The target was a PAS domain-containing protein from Rhodospirillales.

Target sequence: MVSVESINREPDWLPGAGPRLREIYAYWLARCRDGRPPRRADIDPLDIPRLLSRLIIVDLVPDERRFVYRLVGTKEVEVRGFDPTGKSVGEDFIGPSREDALSWYERTVRTMTPQFDARPYLSTNCKWINDATLFLPLSDDGESVNRVLVFTESTPNTRRRG

Starting binder sequence: QRVYLKNPEEKRLIKKYIKEIEKKVEEWILKGEEFVLEKIMALYYKYLDKLKKKFPKNFKKVQQVANEEFEDLLEKLQEFKKEVKKANQ

Folding the sequences together gives this model.
Amino acid sequence: MVSVESINREPDWLPGAGPRLREIYAYWLARCRDGRPPRRADIDPLDIPRLLSRLIIVDLVPDERRFVYRLVGTKEVEVRGFDPTGKSVGEDFIGPSREDALSWYERTVRTMTPQFDARPYLSTNCKWINDATLFLPLSDDGESVNRVLVFTESTPNTRRRG
Amino acid sequence: QRVYLKNPEEKRLIKKYIKEIEKKVEEWILKGEEFVLEKIMALYYKYLDKLKKKFPKNFKKVQQVANEEFEDLLEKLQEFKKEVKKANQ
């Protein structure tokens, strides 16, 4: 169980996060209860409609798929060319590898705390790209993570823009 | 930047579908249904598939315009939900 102190401290990555990441983090934090992640029922994405285009909700399921897309925002679908809802993260992942993507989800589940992946990488035209992904745990029972909110913010010249 | 659609039937059908979604979601909000967003997204993607089947050659642009209209709708629905919540206090 993650301590109340871990969730109550401002994360080291927050000052460098973009405004939309800061907004979704603040929204999530305001719905934490007694230092525990919010329940899915505590989250109403219509409170934050401007963020929905890049929001992803992933369920932790008890079968071999483990992490399954339940909600994928319109921009993420546009970039992928299809709606991955119902598929596993292992089938359709973001990031440099399947194993890397799954490791961020596992870290979020294990720690029950926000995880922030801000990995600069070199684009095909030799420009540094910052894709920043925030993983926010949800817990319906207050003891284990059963869903993850995922939000990605990227620069204008990334592959995701076309 | 705004994407332009040359075919007026594309724009008309997008607006028709957005209005249908709006009506349905307003009904869900008035009933106090939980987890409405998953239903909204599923409904939207059902209509987006219809647009893909009807306008396959121009679907990339149709999708971009439809997504913009849908995002505007979500902001409108946020305000509607606030009004409903206020009226119920």
């Amino acid at each position: 169980m993650v301590s109340v102190e871990s969730i109550n401290r401002e994360p080291d990555w927050l000052p460098g996060a973009g405004p939309r990441l800061r907004e979704i983090y603040a929204y999530w934090l305001a719905r934490c209860r007694d230092g525990r992640p919010p329940r899915r029922a505590d989250i109403d994405p219509l409170d934050i409609p401007r963020l929905l285009s890049r929001l992803i909700i992933v369920d932790l399921v008890p079968d071999e798929r483990r992490f399954v897309y339940r909600l994928v925002g319109t921009k993420e679908v546009e970039v992928r060319g299809f709606d991955p809802t119902g598929k596993s993260v292992g089938e359709d992942f973001i990031g440099p590898s399947r194993e890397d993507a799954l490791s961020w989800y596992e870290r979020t589940v294990r720690t029950m705390t926000p995880q922030f992946d801000a990995r600069p990488y070199l684009s095909t035209n030799c420009k540094w790209i910052n894709d920043a992904t925030l993983f926010l745990p949800l817990s319906d029972d207050g003891e284990s993570v059963n869903r993850v909110l995922v939000f990605t913010e990227s620069t204008p010249n990334t592959r995701r823009r076309g | 930047q705004r994407v332009y659609l040359k075919n007026p039937e594309e724009k008309r059908l997008i607006k028709k579908y957005i209005k249908e979604i709006e009506k349905k979601v307003e009904e869900w909000i008035l009933k106090g249904e939980e987890f409405v967003l998953e239903k909204i997204m599923a409904l939207y993607y059902k209509y987006l598939d219809k647009l893909k089947k009807k306008f396959p050659k121009n679907f990339k642009k149709v999708q971009q315009v439809a997504n913009e209209e849908f995002e505007d709708l979500l902001e409108k629905l946020q305000e509607f939900k606030k009004e409903v919540k206020k009226a119920n206090q």

All structures and binding effects here were computed, and would need confirming by experiment.

The first candidate put Glu71Arg+Leu74Gln+Gln78Arg into helix 3 of the starting binder, the initial reference. Glu71 had hydrogen-bonded to target Thr74, Leu74 had rested against target Leu52, and Gln78 had touched target Pro49 while hydrogen-bonding to the backbone of target Leu46 and Asp47. The candidate was far inferior by the score. It could not be placed reliably on the target, and no single substitution could be blamed.

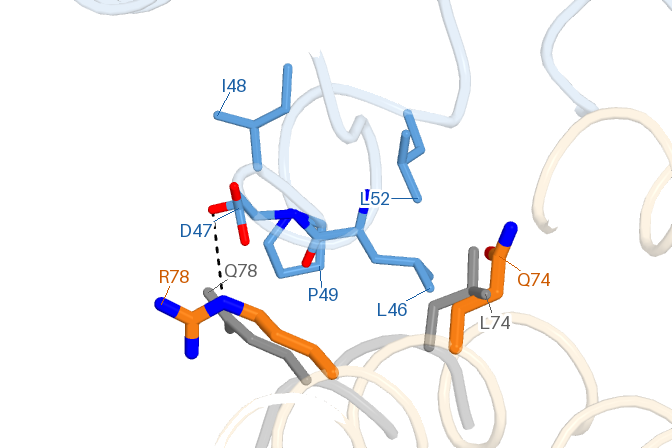
Gln78Arg and Leu74Gln, with old side chains in gray, new ones in orange, and target residues including Leu46, Asp47, Pro49 and Leu52 in blue. Throughout, dashed lines are the polar contacts of just the one model drawn; the text follows the consensus of the predictions, so the two can differ.

Glu26Lys+Tyr44His replaced a helix 1 glutamate that had no lasting target contact and a helix 2 tyrosine that lay against target Thr74. This candidate was expected to be a stronger binder and became the reference. Lys26 stayed out of the interface and His44 only grazed Thr74, while binder Met41 gained contact with target Gly73 and binder Gln78 with target Leu46. Other contacts were lost, leaving no clear explanation.

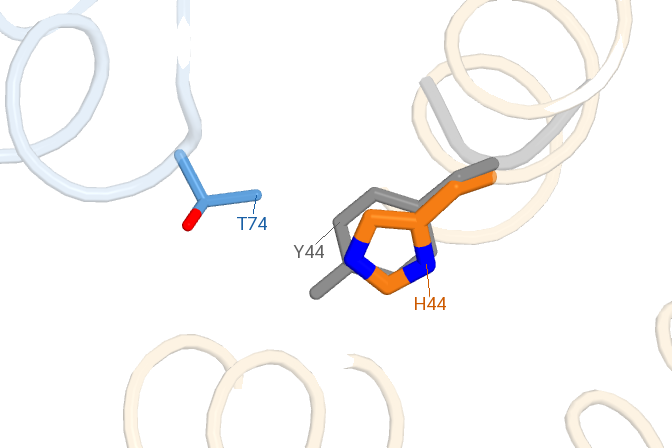
Tyr44His beside target Thr74.

Tyr45Leu removed a helix 2 tyrosine that hydrogen-bonded to the target backbone at Val72, Gly73 and Thr74 and leaned on Thr74, Val77 and Asp83. The result was expected to be a much weaker binder. Leucine still reached Val77 and Asp83, but it had no hydroxyl, and the missing hydrogen bonds were the likely cause.

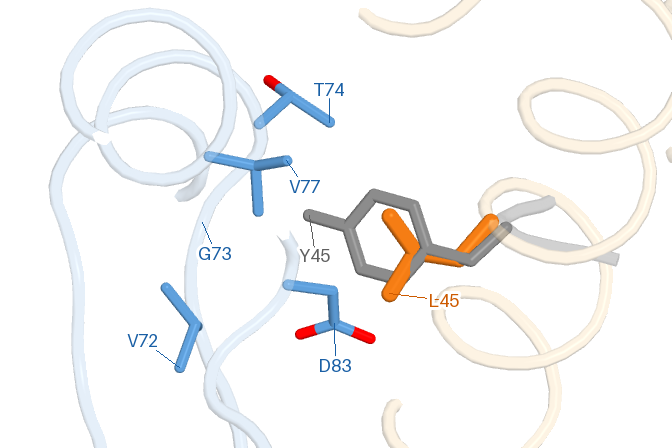
Tyr45Leu with target Val72, Gly73, Thr74, Val77 and Asp83.

Gln64Lys changed a helix 3 residue that just brushed target Glu78. By the score, it was level with the reference and was not kept. The lysine formed a salt bridge with Glu78 but also approached target Lys75, so attraction and repulsion may have cancelled.

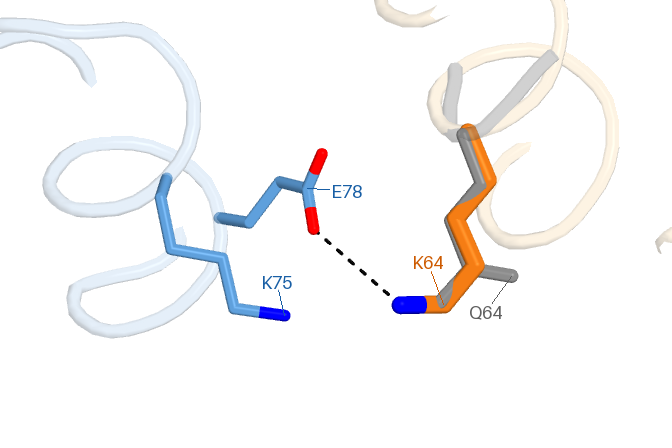
Gln64Lys near target Lys75 and Glu78.

In Trp28Tyr+Asn67Phe, the helix 1 tryptophan had made no persistent target contact, whereas Asn67 in helix 3 had touched target Thr74 and hydrogen-bonded to target Glu78. The pair was far inferior by the score. No dependable complex emerged. A bulky ring may have been a poor replacement for the small amide, although losing Trp28 could also have disturbed the binder's fold.

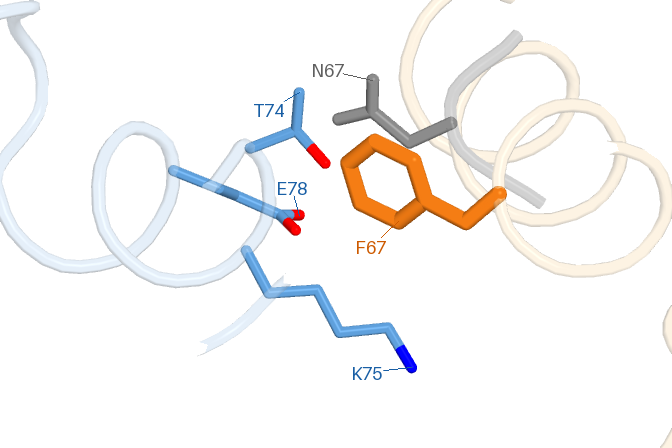
Asn67Phe with target Thr74, Lys75 and Glu78.

Met41Tyr+Glu71Asp altered a helix 2 methionine lying on target Leu71 and Gly73, along with the glutamate bonded to target Thr74. Expected binding was about the same, and the reference stayed. Tyr41 kept the methionine's contacts and added target Val72, while the shorter Asp71 retained the hydrogen bond, suggesting that both could fill the existing roles.

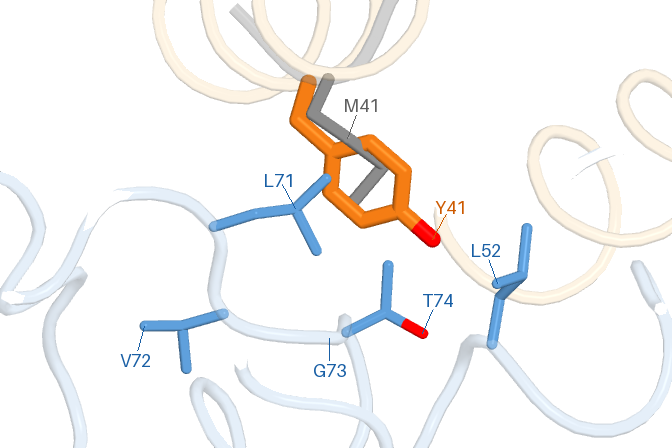
Met41Tyr with target Leu52, Leu71, Val72, Gly73 and Thr74.

Ile29Ala+Tyr45Glu shortened a helix 1 residue then without a stable target partner and replaced the tyrosine bonded to the target backbone from Val72 to Thr74. A much weaker binder was expected. Glu45 lost the tyrosine's hydrogen bonds and packing and put a negative charge near target Asp83. Given the Tyr45Leu result, position 45 was the likelier cause, though Ala29 was not tested alone.

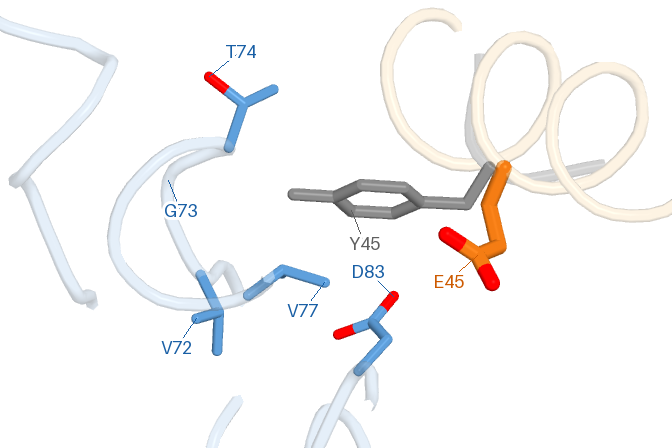
Tyr45Glu among target Val72, Gly73, Thr74, Val77 and Asp83.

Gln78Trp exchanged the glutamine that touched target Leu46 and Pro49 and hydrogen-bonded to the backbone of target Leu46 and Asp47. It was inferior to the reference by the score. Tryptophan kept the packing but not the hydrogen bonds, and a larger nonpolar surface apparently could not make up for them.

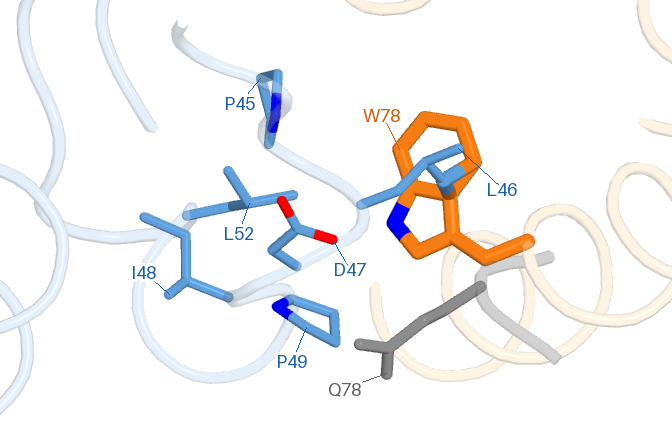
Gln78Trp with target residues including Leu46, Asp47 and Pro49.

Leu37Val trimmed a helix 2 side chain seated against target Pro45, Leu52 and Leu71. The candidate was expected to be a stronger binder and was carried forward as the reference. Valine held those contacts and added target Leu46, perhaps because its compact shape fitted this hydrophobic patch more closely.

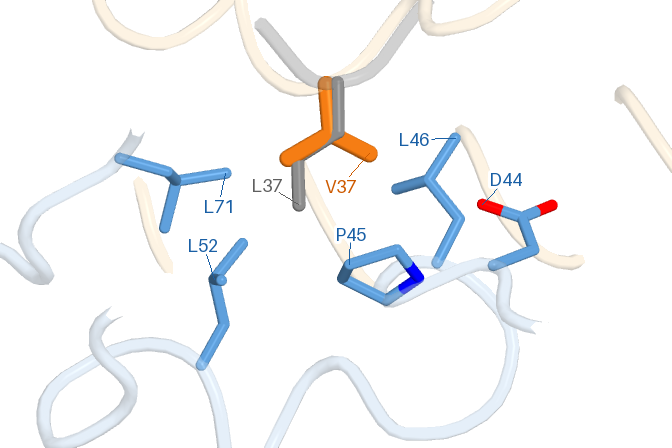
Leu37Val with target Asp44, Pro45, Leu46, Leu52 and Leu71.

Glu75Arg reversed the charge of a helix 3 residue that touched target Pro49 and formed a salt bridge with target Arg50. It was comparable to the reference by the score and was set aside. Arginine kept the Pro49 contact without the salt bridge, which therefore seemed to contribute little.

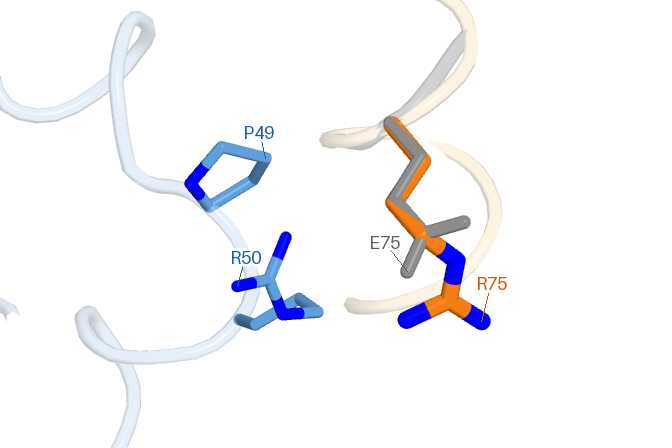
Glu75Arg beside target Pro49 and Arg50.

Val25Ala+Glu68Gln+Leu74Phe combined substitutions at two positions lacking regular target contacts, in helices 1 and 3, with one at the leucine touching target Leu52. Superior by the score, it became the reference. Phe74 spread across target Pro45, Leu46, Pro49 and Leu52, and binder Ile29 and Lys81 also reached Leu46, although some contacts elsewhere lapsed. Broader coverage of the hydrophobic patch was a plausible reason, but the ring's contribution was not isolated.

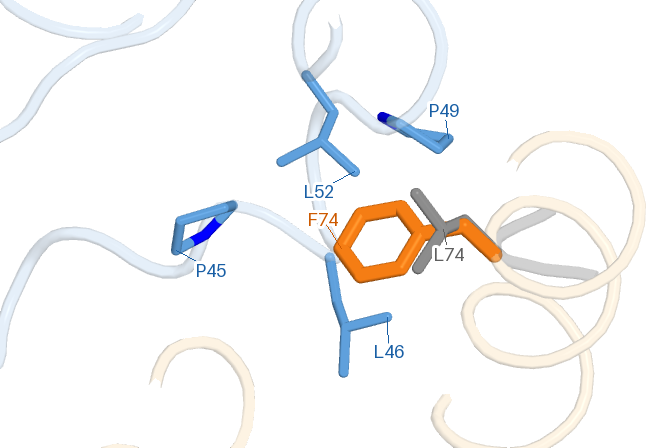
Leu74Phe with target Pro45, Leu46, Pro49 and Leu52.

Lys81Val replaced a helix 3 lysine that formed salt bridges with target Asp44 and Asp47 and lay along target Leu46. This was expected to be a weaker binder. Valine scarcely reached Leu46 and offered the aspartates no charge, suggesting that this acidic spot favored a long, positive side chain.

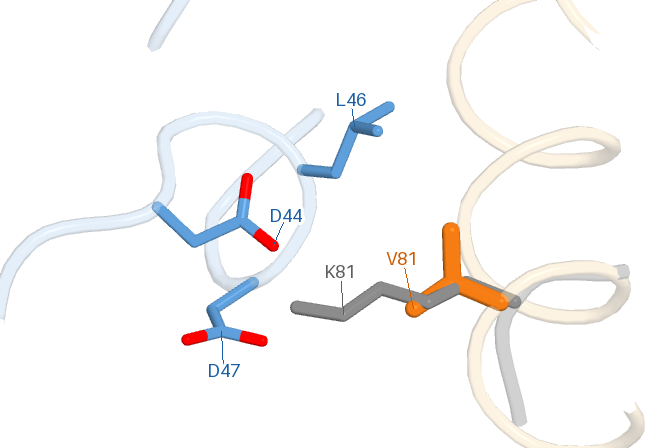
Lys81Val near target Asp44, Leu46 and Asp47.

Glu38Asp+Phe74Leu+Gln78Val shortened three side chains. Glu38 in helix 2 had paired with target Arg40 and touched target Leu71, Phe74 had covered the hydrophobic patch, and Gln78 had bonded to the backbone of target Asp47. By the score, the candidate was inferior. Asp38 kept only the salt bridge, Leu74 reached only target Leu52, and Val78 touched target Leu46 and Pro49 without the hydrogen bond. Any of these losses could have contributed.

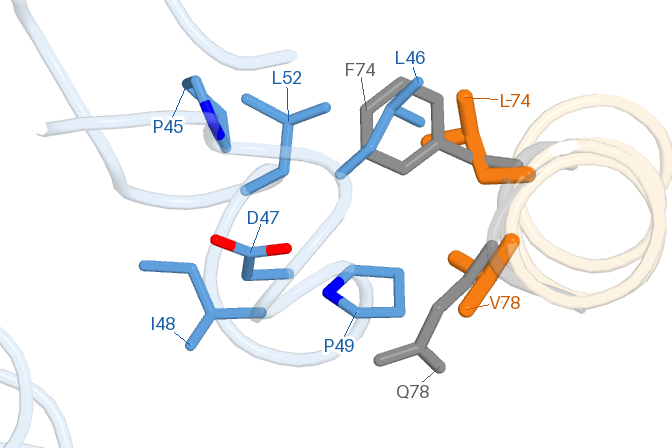
Phe74Leu and Gln78Val with target residues including Pro45, Leu46, Asp47, Pro49 and Leu52.

Phe70Leu+Phe74Leu+Gln78Lys changed the same patch-covering ring and backbone-bonded glutamine, plus a helix 3 phenylalanine resting on target Thr74. It was expected to bind about as well as the reference, which was retained. Leu70 only skimmed Thr74 and Leu74 again reached only target Leu52, but Lys78 kept the backbone hydrogen bond to target Asp47. That bond may have helped distinguish it from the previous candidate, and Phe74 appeared dispensable in this combination.

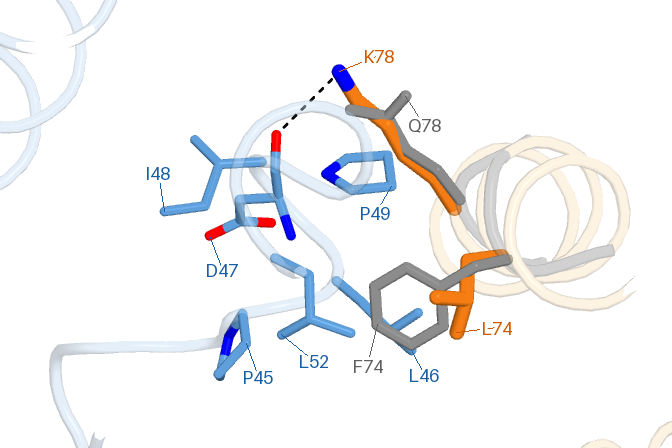
Gln78Lys and Phe74Leu with target residues including Leu46, Asp47, Pro49 and Leu52.

Asn67His acted alone on the asparagine that touched target Thr74 and hydrogen-bonded to target Glu78. A weaker binder was expected. Histidine touched both residues but made no hydrogen bond, and binder Gln63 lost its contact with Glu78. The ring probably could not reproduce the smaller amide's geometry.

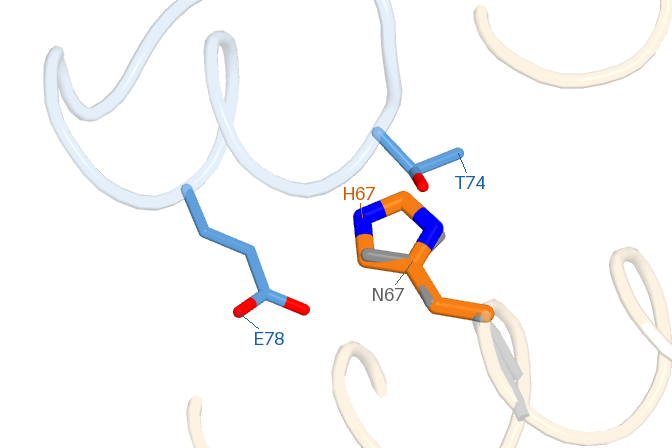
Asn67His beside target Thr74 and Glu78.

Asn67Tyr+Glu71Met replaced the binder's hydrogen-bond partners for target Glu78 and Thr74, respectively. The pair was inferior by the score. Tyr67 lay against target Ser53 and Thr74, and Met71 against target Leu52, but both hydrogen bonds were gone. Trading polar contacts for packing seemed unfavorable here, in line with the other rings tried at position 67.

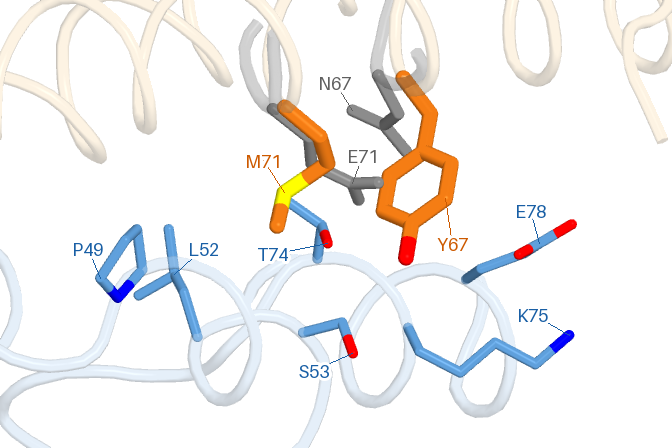
Asn67Tyr and Glu71Met with target residues including Leu52, Ser53, Thr74 and Glu78.

Phe35Gln+Phe70Gln swapped two rings for amides, one in a loop against target Arg40 and the other against target Thr74. The candidate was roughly equal to the reference by the score and was not adopted. Gln35 hardly reached Arg40 and Gln70 had no consistent target contact. Either the rings mattered little, or gains elsewhere, such as a salt bridge from binder Glu75 to target Arg50, compensated.

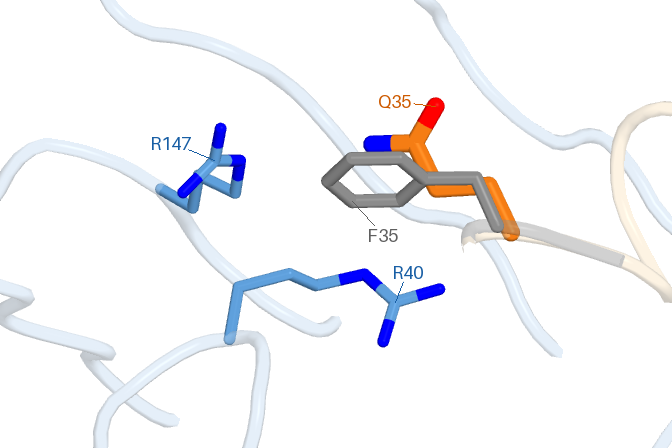
Phe35Gln near target Arg40 and Arg147.

The best design overall carried Val25Ala+Glu26Lys+Leu37Val+Tyr44His+Glu68Gln+Leu74Phe. It was expected to be a much stronger binder than the starting design, and its interface was predicted with confidence.

Final binder sequence: QRVYLKNPEEKRLIKKYIKEIEKKAKEWILKGEEFVVEKIMALHYKYLDKLKKKFPKNFKKVQQVANQEFEDLFEKLQEFKKEVKKANQ

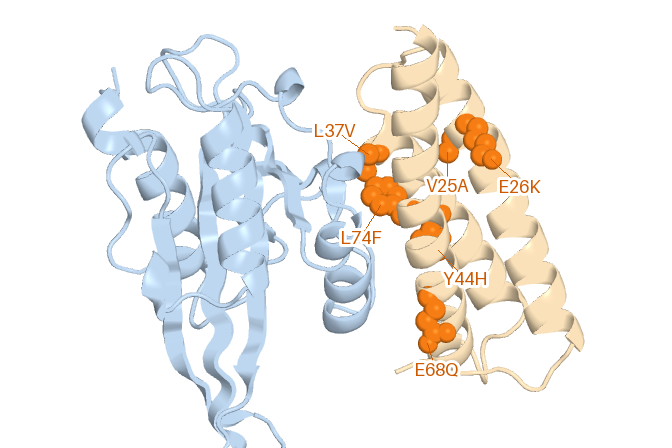
The whole final complex, with the target in pale blue, the binder in pale orange and side chains that differ from the start as orange spheres.

The predictions favored a binder that combined well-placed polar groups with close hydrophobic packing. The clearest preference was for tyrosine at binder position 45, hydrogen-bonded to the target backbone from Val72 to Thr74. They also favored a small amide at 67 facing target Glu78, a hydrogen-bond donor such as glutamine or lysine at 78 for the backbone of target Asp47, and lysine at 81 for target Asp44 and Asp47. The target's hydrophobic surface around Pro45, Leu46, Pro49, Leu52 and Leu71 suited a compact valine at binder position 37 and a nonpolar residue at 74, phenylalanine in the best design.

Binder positions 35, 41, 64, 70 and 75 tolerated the substitutions tried. The predictions disfavored removing Tyr45, placing rings at 67, and putting side chains at 78 or 81 that gave up their polar contacts.